Researcher: A loop tyrosine, beside a stretch of hydrophobic helix surface, marks this site on an albumin domain from the orangutan Pongo abelii.

The target is: RGVFRRDAHKSEVAHRFKDLGEEKFKALVLIAFAQYLQQCPFEDHVKLVNEVTEFAKTCVADESAENCDKSLHTLFGDKLCTVATLRETYGEMADCCAKQEPERNECFLQHKDDNPNLPRLVRPEVDVMCTAFHDNEETFLKKYLYEIARRHPYFYAPELLFFAVRYKAAFTECCQAADKAACLLPKLDELR

The starting minibinder is: MESILEQVKRLLKELVKEGKISEEFAKKYESYASFPTDGKEIENASDEELLARIMAFEEYEKQ

Here is the predicted structure of the unmutated complex.
């Protein structure tokens, strides 16, 4: 028997992917993983985001596919618990994996490091930033979002995404300007 | 007792009922809020504070 509309959303992940679109979905997944796995390098997070995104696309294509009926919290926790270095790097957080939701996610939240010992972000020169923005806009913006999210694991994710949109808009406007620094620096200072 | 996500869902329904946001925006915002990061910075926010944050987000998205 086929899926009925009144069956509600058989796949929450498919529903959220359709609502957000791929780019916002990937950004929110990146934020979530960065806030929990604060010590993993950016490239590892890109890999995790791509894996989750491809899974979400399979659920969009067939909401009855395996694991597509699990909640976002269950899917997120299951993915976290598959990270090979979890116990080595995140010791007590790995112990949360013996629990079921909602207790597992609450356990994860209690073990996030609100004050990680990470180097302060140093703002490059404006021309360097604009070059990076032009060369690979997606990576430039996602890398910055990752660096902010891992340093502030308690920021509210929808608003952190909102910050990223404003950040992108500043570069889009100012990296075309005659005086890039005069345009960009006040806007970046305002976003702080 | 009410989680941040439950509080957000309730307020979105009120805003739609009052005609202050579209149902389309409300569904999109709920999808943003459904990811498993609960935002400790806003865990004690009042209804008024969350309403202001939702309305600011909606206005920004229109631009």
């Amino acid at each position: 028997r086929g899926v009925f509309r009144r069956d509600a959303h058989k796949s929450e992940v498919a529903h959220r992917f359709k609502d957000l679109g791929e780019e916002k979905f990937k950004a929110l997944v990146l934020i979530a993983f960065a806030q929990y796995l604060q010590q993993c390098p950016f490239e590892d997070h890109v890999k995790l985001v791509n894996e989750v995104t491809e899974f979400a696309k399979t659920c969009v294509a067939d909401e009855s596919a395996e694991n597509c009926d699990k909640s976002l919290h269950t899917l997120f926790g299951d993915k976290l618990c598959t990270v090979a270095t979890l116990r080595e790097t995140y010791g007590e957080m790995a112990d949360c994996c013996a629990k079921q939701e909602p207790e597992r996610n609450e356990c994860f939240l209690q073990h996030k490091d609100d004050n990680p010992n990470l180097p302060r972000l140093v703002r490059p020169e404006v021309d360097v930033m604009c070059t990076a923005f032009h060369d690979n806009e997606e990576t430039f913006l996602k890398k910055y979002l990752y660096e902010i999210a891992r340093r502030h694991p308690y920021f509210y994710a929808p608003e952190l995404l909102f910050f990223a949109v404003r950040y992108k808009a500043a570069f889009t406007e100012c990296c075309q300007a005659a005086d890039k620094a005069a345009c960009l620096l006040p806007k970046l200072d305002e976003l702080r | 007792m009410e989680s941040i996500l439950e509080q957000v869902k309730r307020l979105l329904k009120e805003l739609v009922k009052e005609g202050k946001i579209s149902e389309e925006f409300a569904k999109k915002y709920e999808s943003y809020a459904s990811f498993p990061t609960d935002g400790k910075e806003i865990e004690n926010a009042s209804d008024e504070e969350l309403l202001a944050r939702i309305m600011a987000f909606e206005e920004y998205e229109k631009q």

Modeller: That is Tyr156. Every structure and outcome here is computed, so experiments might disagree. Changes are always to the binder, and three-letter names mean target residues unless marked otherwise.

Researcher: Serine 31 hydrogen-bonds to target Arg16 and Asp19, and proline 36 rests against His73 and Phe76. Do serine 31 to threonine and proline 36 to valine weaken or strengthen the association?

Modeller: They weaken it in the prediction. No reliable pose emerges, so contacts cannot explain why.

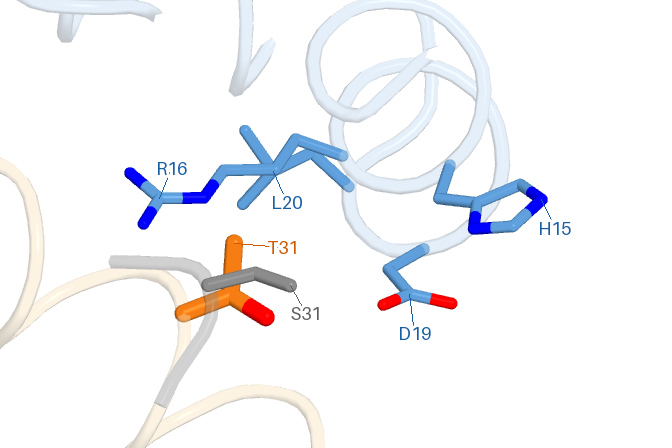
Serine 31 (gray) to threonine (orange), with target His15, Arg16, Asp19 and Leu20 in blue. Only one of the repeated predictions is pictured each time, with dashes for its possible hydrogen bonds; the text follows the consensus of the predictions, so the two can differ.

Researcher: Take lysine 28 to tyrosine, tyrosine 29 to phenylalanine, proline 36 to phenylalanine and arginine 53 to lysine. The first two graze the target, the proline meets His73, and the arginine pairs with Glu159. Is the binder less sticky?

Modeller: Yes, much less by prediction, and its placement is uncertain. Losing proline's rigidity may unsettle the binder's loop.

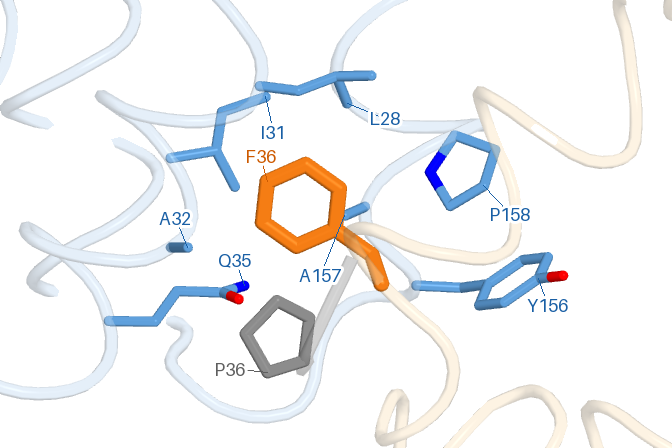
Proline 36 to phenylalanine, overlaid on the earlier pose near target Leu28, Ala32 and Tyr156.

Researcher: Isoleucine 42 leans on target Tyr156. Before I order isoleucine 42 to asparagine, does it hurt?

Modeller: Yes, predicted binding suffers, with no dependable pose. A polar amide probably suits that ring less than a hydrocarbon does.

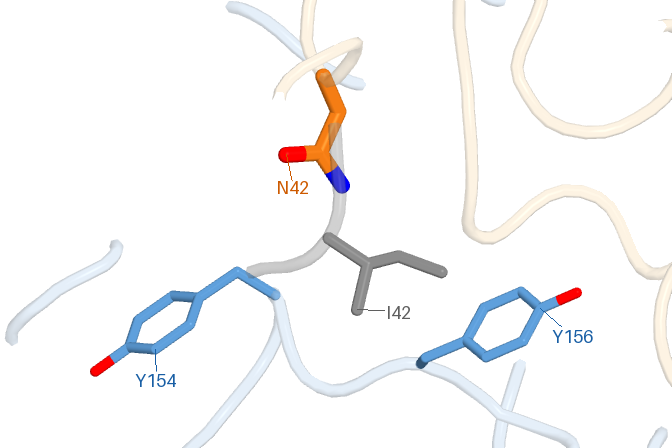
Isoleucine 42 to asparagine, overlaid on the earlier pose beside target Tyr154 and Tyr156.

Researcher: What do lysine 9 to isoleucine and glutamate 41 to asparagine do? The lysine has no lasting contact; the glutamate touches target Phe155 and hydrogen-bonds to the backbones of Tyr154 and Tyr156.

Modeller: They greatly strengthen predicted binding, so this becomes the baseline, the design we build on. Asparagine keeps those contacts, isoleucine meets Gly2 and Val3, and binder Ala26 and Lys27 reach Phe4. Added packing could help, as could removing a negative charge near Glu159.

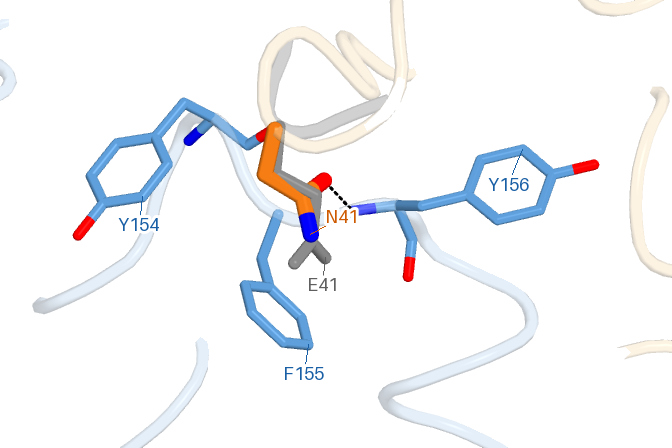
Glutamate 41 to asparagine, with target Tyr154, Phe155 and Tyr156.

Researcher: Consider lysine 27 to arginine, alanine 33 to leucine, lysine 40 to arginine and glutamate 61 to asparagine. The originals respectively touch target Phe4, graze Pro158, hold Tyr154 and pair with Lys24. Is this a better binder?

Modeller: No, a worse one, as modelled. Leucine packs against Tyr156 and Pro158, and binder Arg40 pairs with Asp114, but position 27 leaves Phe4 and the Lys24 salt bridge goes. Those losses may outweigh the gains.

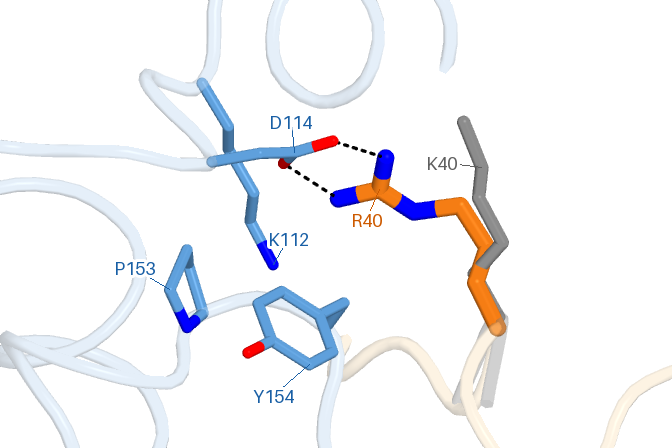
Lysine 40 to arginine, with target Lys112, Asp114 and Tyr154.

Researcher: How does glutamate 30 to methionine, with threonine 37 to methionine, aspartate 38 to isoleucine and phenylalanine 57 to threonine, compare with the baseline? The acids pair with target Arg16 and Lys112, threonine touches Ala157, and phenylalanine covers Leu161 and Phe162.

Modeller: Its predicted affinity falls far short, without a trustworthy pose. Removing salt bridges and aromatic packing together is plausibly too costly.

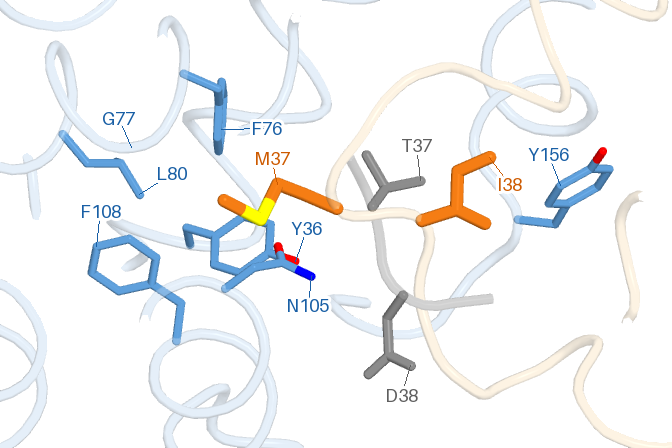
Threonine 37 to methionine and aspartate 38 to isoleucine, with target Tyr36, Phe76 and Tyr156.

Researcher: Do leucine 5 to asparagine and methionine 55 to glutamate weaken or strengthen the association? Neither original steadily touches the target.

Modeller: They are predicted to weaken it. Asparagine hydrogen-bonds to Tyr156, but binder Tyr29 loses Pro158 and binder Phe57 loses Leu161. Perhaps the hydrophobic originals support the binder's own fold.

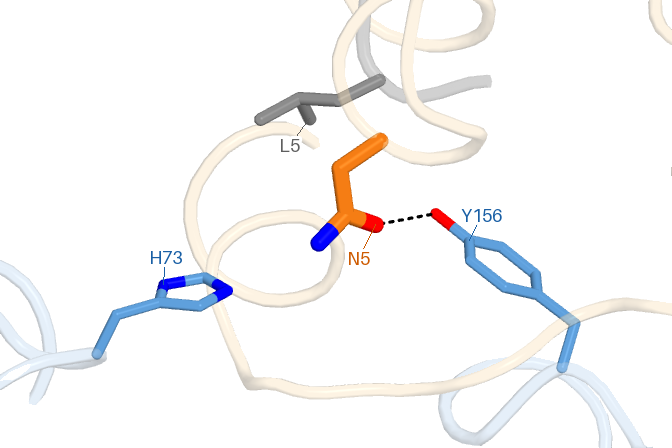
Leucine 5 to asparagine, with target His73 and Tyr156.

Researcher: Lysine 40 lies against target Tyr154, bonded backbone to backbone. With lysine 40 to arginine alone, is the binder less sticky?

Modeller: No, stickier by prediction, and the change joins the baseline. Arginine keeps Tyr154 and adds a salt bridge to Asp114, which apparently outweighs binder Asp38 losing its bridge to Lys112. Its earlier companions probably masked the benefit.

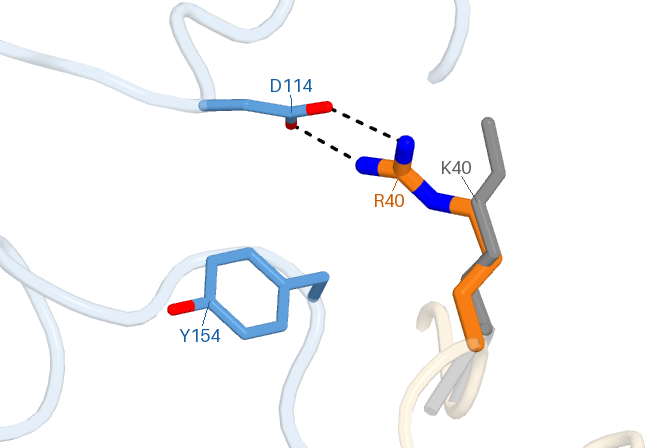
Lysine 40 to arginine, with target Asp114 and Tyr154.

Researcher: Before I order tyrosine 32 to methionine, aspartate 38 to tyrosine, asparagine 41 to tryptophan and glutamate 61 to tryptophan, do they hurt? The tyrosine spans target Leu20, Lys24, Leu28, Pro158 and Leu161; the others meet Leu109, the Tyr154 loop and Lys24.

Modeller: Yes, predicted binding suffers badly. Methionine misses Leu20 and Lys24, and the tryptophans give up the loop hydrogen bonds and the Lys24 salt bridge. Bulk seems a poor substitute for those polar links.

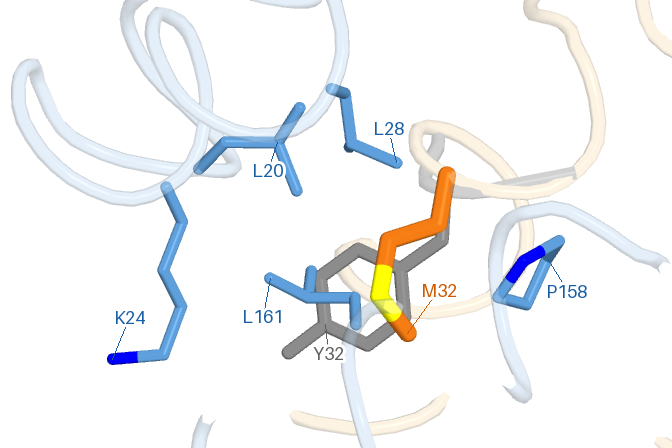
Tyrosine 32 to methionine, with target Leu20, Lys24, Leu28, Pro158 and Leu161.

Researcher: What do isoleucine 4 to histidine, lysine 28 to alanine, arginine 53 to isoleucine and alanine 56 to methionine do? The originals respectively touch target Tyr156, graze Asp19, pair with Glu159 and meet Phe162.

Modeller: They sharply weaken modelled binding. Histidine hydrogen-bonds to Tyr156 and methionine keeps Phe162, but isoleucine hardly reaches Glu159. The lost charge pair is a likely contributor.

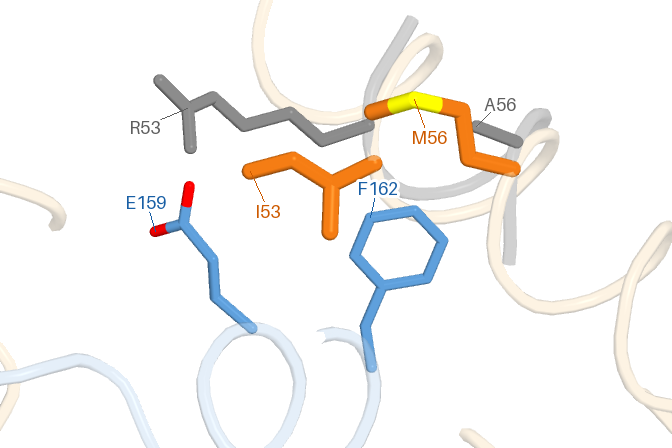
Arginine 53 to isoleucine and alanine 56 to methionine, with target Glu159 and Phe162.

Researcher: Do isoleucine 4 to serine, serine 31 to aspartate, serine 34 to glutamate and phenylalanine 35 to methionine make a better binder? Isoleucine touches target Tyr156, both serines hydrogen-bond to Arg16, and phenylalanine fills a hydrophobic pocket.

Modeller: No, a far worse one by prediction, with no settled pose. Aspartate might repel Asp19, though this step isolates nothing.

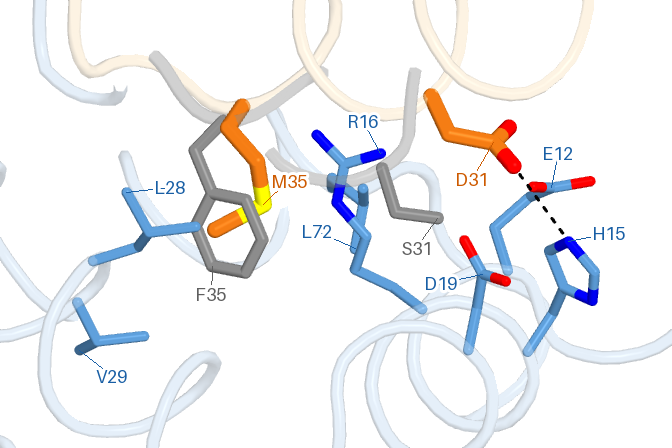
Phenylalanine 35 to methionine and serine 31 to aspartate, with target Arg16, Asp19 and Leu28.

Researcher: Take threonine 37 to serine, aspartate 38 to histidine, phenylalanine 57 to methionine and tyrosine 60 to phenylalanine. Threonine contacts target Tyr156 and Ala157, aspartate Leu109 and Tyr154, and both rings Phe162. How does affinity compare with the baseline?

Modeller: It is expected to fall far short. Position 37 loses Tyr156, 57 loses Leu161 and Val165, and 60 loses Phe162. Backbone bonds to Tyr154 also go, so the damage may be spread out.

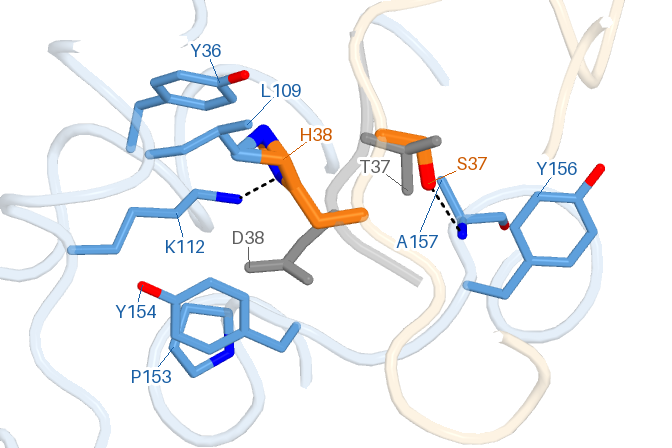
Aspartate 38 to histidine and threonine 37 to serine, with target Leu109, Tyr154 and Ala157.

Researcher: Phenylalanine 35 nestles among target Leu20, Phe25, Leu28, Val29 and Leu72. Does phenylalanine 35 to methionine alone weaken or strengthen the association?

Modeller: It weakens it, as computed. Methionine retains only Leu28, suggesting that a broad, rigid ring fills this pocket better than a flexible chain.

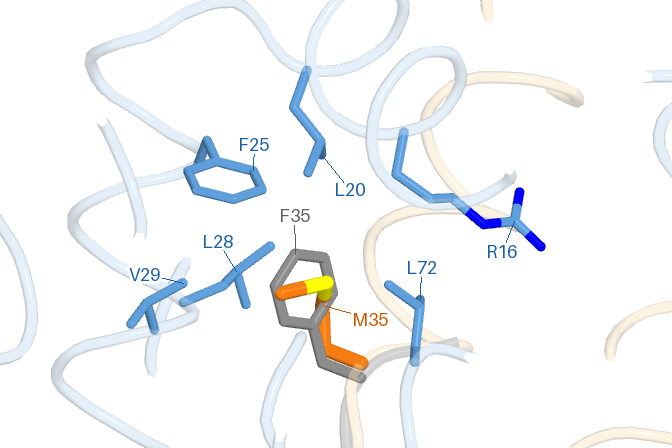
Phenylalanine 35 to methionine, with target Leu20, Phe25, Leu28, Val29 and Leu72.

Researcher: Combine phenylalanine 35 to methionine, in that pocket, with arginine 53 to lysine, opposite target Glu159. Is the binder less sticky than the baseline?

Modeller: Yes, far less in the prediction. Methionine misses Val29 and Leu72, while lysine keeps the salt bridge. The contacts don't explain the larger drop.

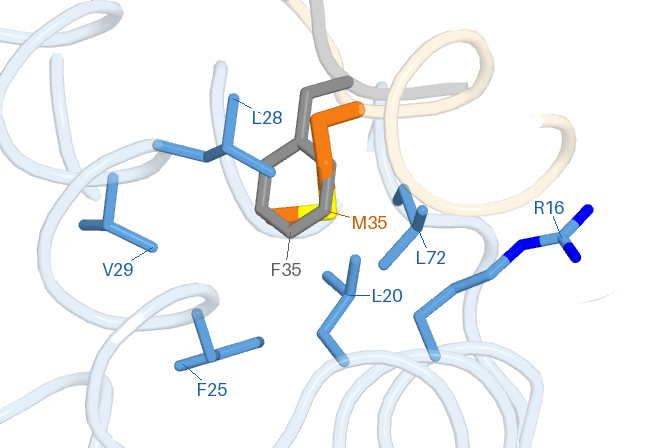
Phenylalanine 35 to methionine, with target Arg16, Leu20, Phe25 and Leu28.

Researcher: Glutamate 43 has no regular target partner. Before I order glutamate 43 to lysine, does it hurt?

Modeller: No, it is predicted to be essentially neutral, and the baseline stays. Lysine finds no partner either, so charge here probably matters little.

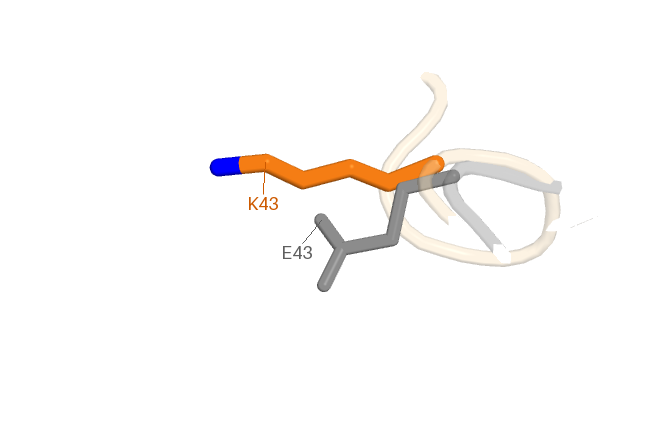
Glutamate 43 to lysine, with no target residue close enough to draw.

Researcher: What do tyrosine 29 to leucine, alanine 33 to glutamine, arginine 40 to tryptophan and arginine 53 to histidine do? Tyrosine touches target Pro158, alanine grazes it, and the arginines pair with Asp114 and Glu159.

Modeller: They greatly weaken predicted binding and leave the pose unresolved. Depriving both acids of their positive partners is a plausible cause.

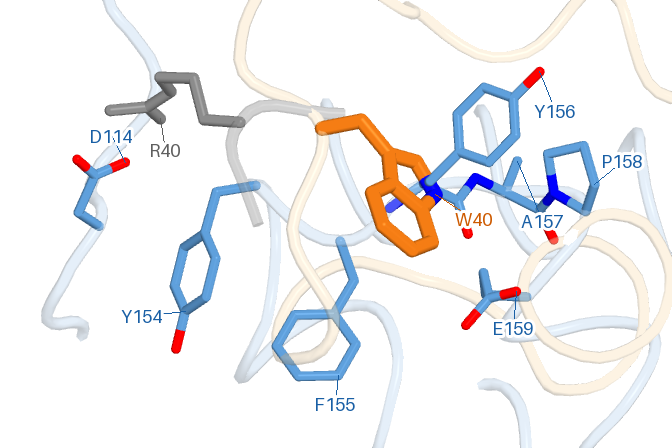
Arginine 40 to tryptophan, overlaid on the earlier pose near target Asp114, Tyr154 and Glu159.

Researcher: Do isoleucine 42 to valine, leucine 51 to lysine, arginine 53 to lysine and glutamate 61 to methionine make a better binder? Isoleucine touches target Tyr156, leucine nothing steadily, and the charged residues pair with Glu159 and Lys24.

Modeller: Yes, by prediction, and all four enter the baseline. Valine keeps Tyr156 and binder Lys53 keeps Glu159, though the Lys24 bridge goes. Binder Pro36 gains a backbone hydrogen bond to Tyr36, and binder Thr37 shifts onto Ala32. The loop may sit better, but no single change can take credit.

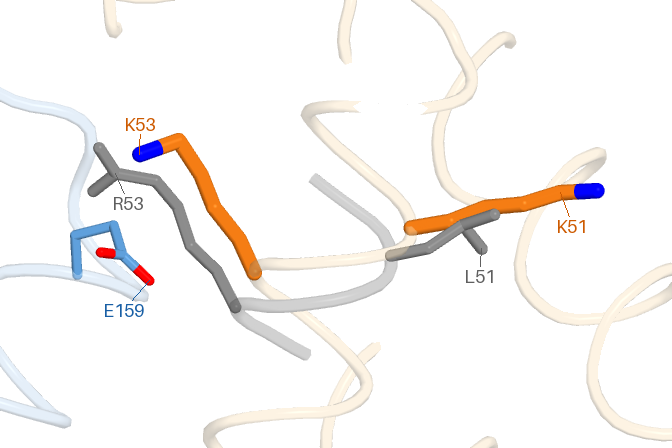
Arginine 53 to lysine and leucine 51 to lysine, with target Glu159.

Researcher: Serine 31 hydrogen-bonds to target Arg16 and Asp19. How does serine 31 to tyrosine compare with the baseline?

Modeller: Its predicted affinity falls short. Tyrosine lies against both and bonds to Arg16 through its backbone, but the Asp19 hydrogen bond disappears, and binder Tyr32 loses Leu28. A small hydroxyl side chain probably fits better.

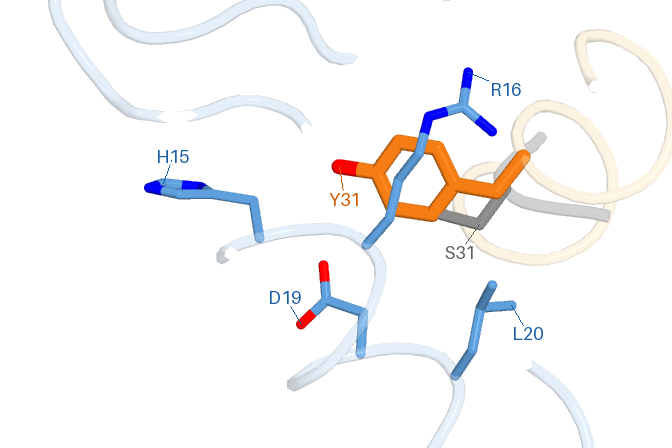
Serine 31 to tyrosine, with target His15, Arg16, Asp19 and Leu20.

Researcher: Which design comes out best?

Modeller: The current baseline, predicted to bind far better than the start. It carries binder Ile9, Arg40, Asn41, Val42, Lys51, Lys53 and Met61, and reads: MESILEQVIRLLKELVKEGKISEEFAKKYESYASFPTDGRNVENASDEELKAKIMAFEEYMKQ

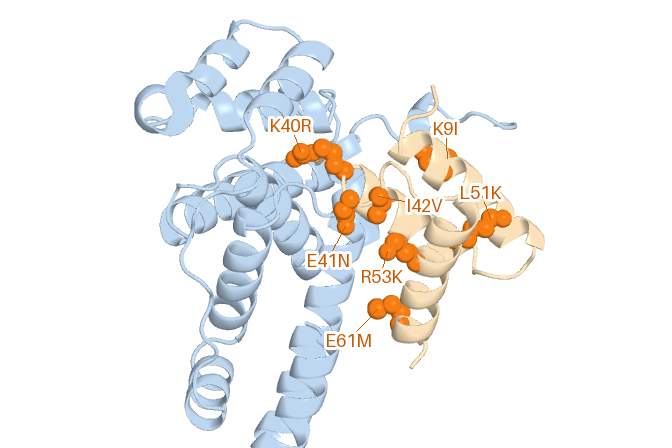
The final complex, with the target pale blue, the binder pale orange and changed side chains as orange spheres.

Researcher: What does this target want from a binder?

Modeller: The predictions favor an aromatic ring at binder position 35 for the pocket around Leu28, serine at 31 for Arg16 and Asp19, arginine at 40 for Asp114, and a branched hydrocarbon at 42 against Tyr156. Less directly, combined changes support aromatics at 32, 57 and 60, a positive charge at 53 facing Glu159, and backbone pairing of 40 and 41 with Tyr154. Isoleucine at 9 and asparagine at 41 are favored as a pair, although the isoleucine's contacts are absent from the final interface.

The predictions disfavor bulk at 31, a flexible chain at 35, a polar amide at 42, and combinations that break the hydrogen bonds to the target's Tyr154 loop.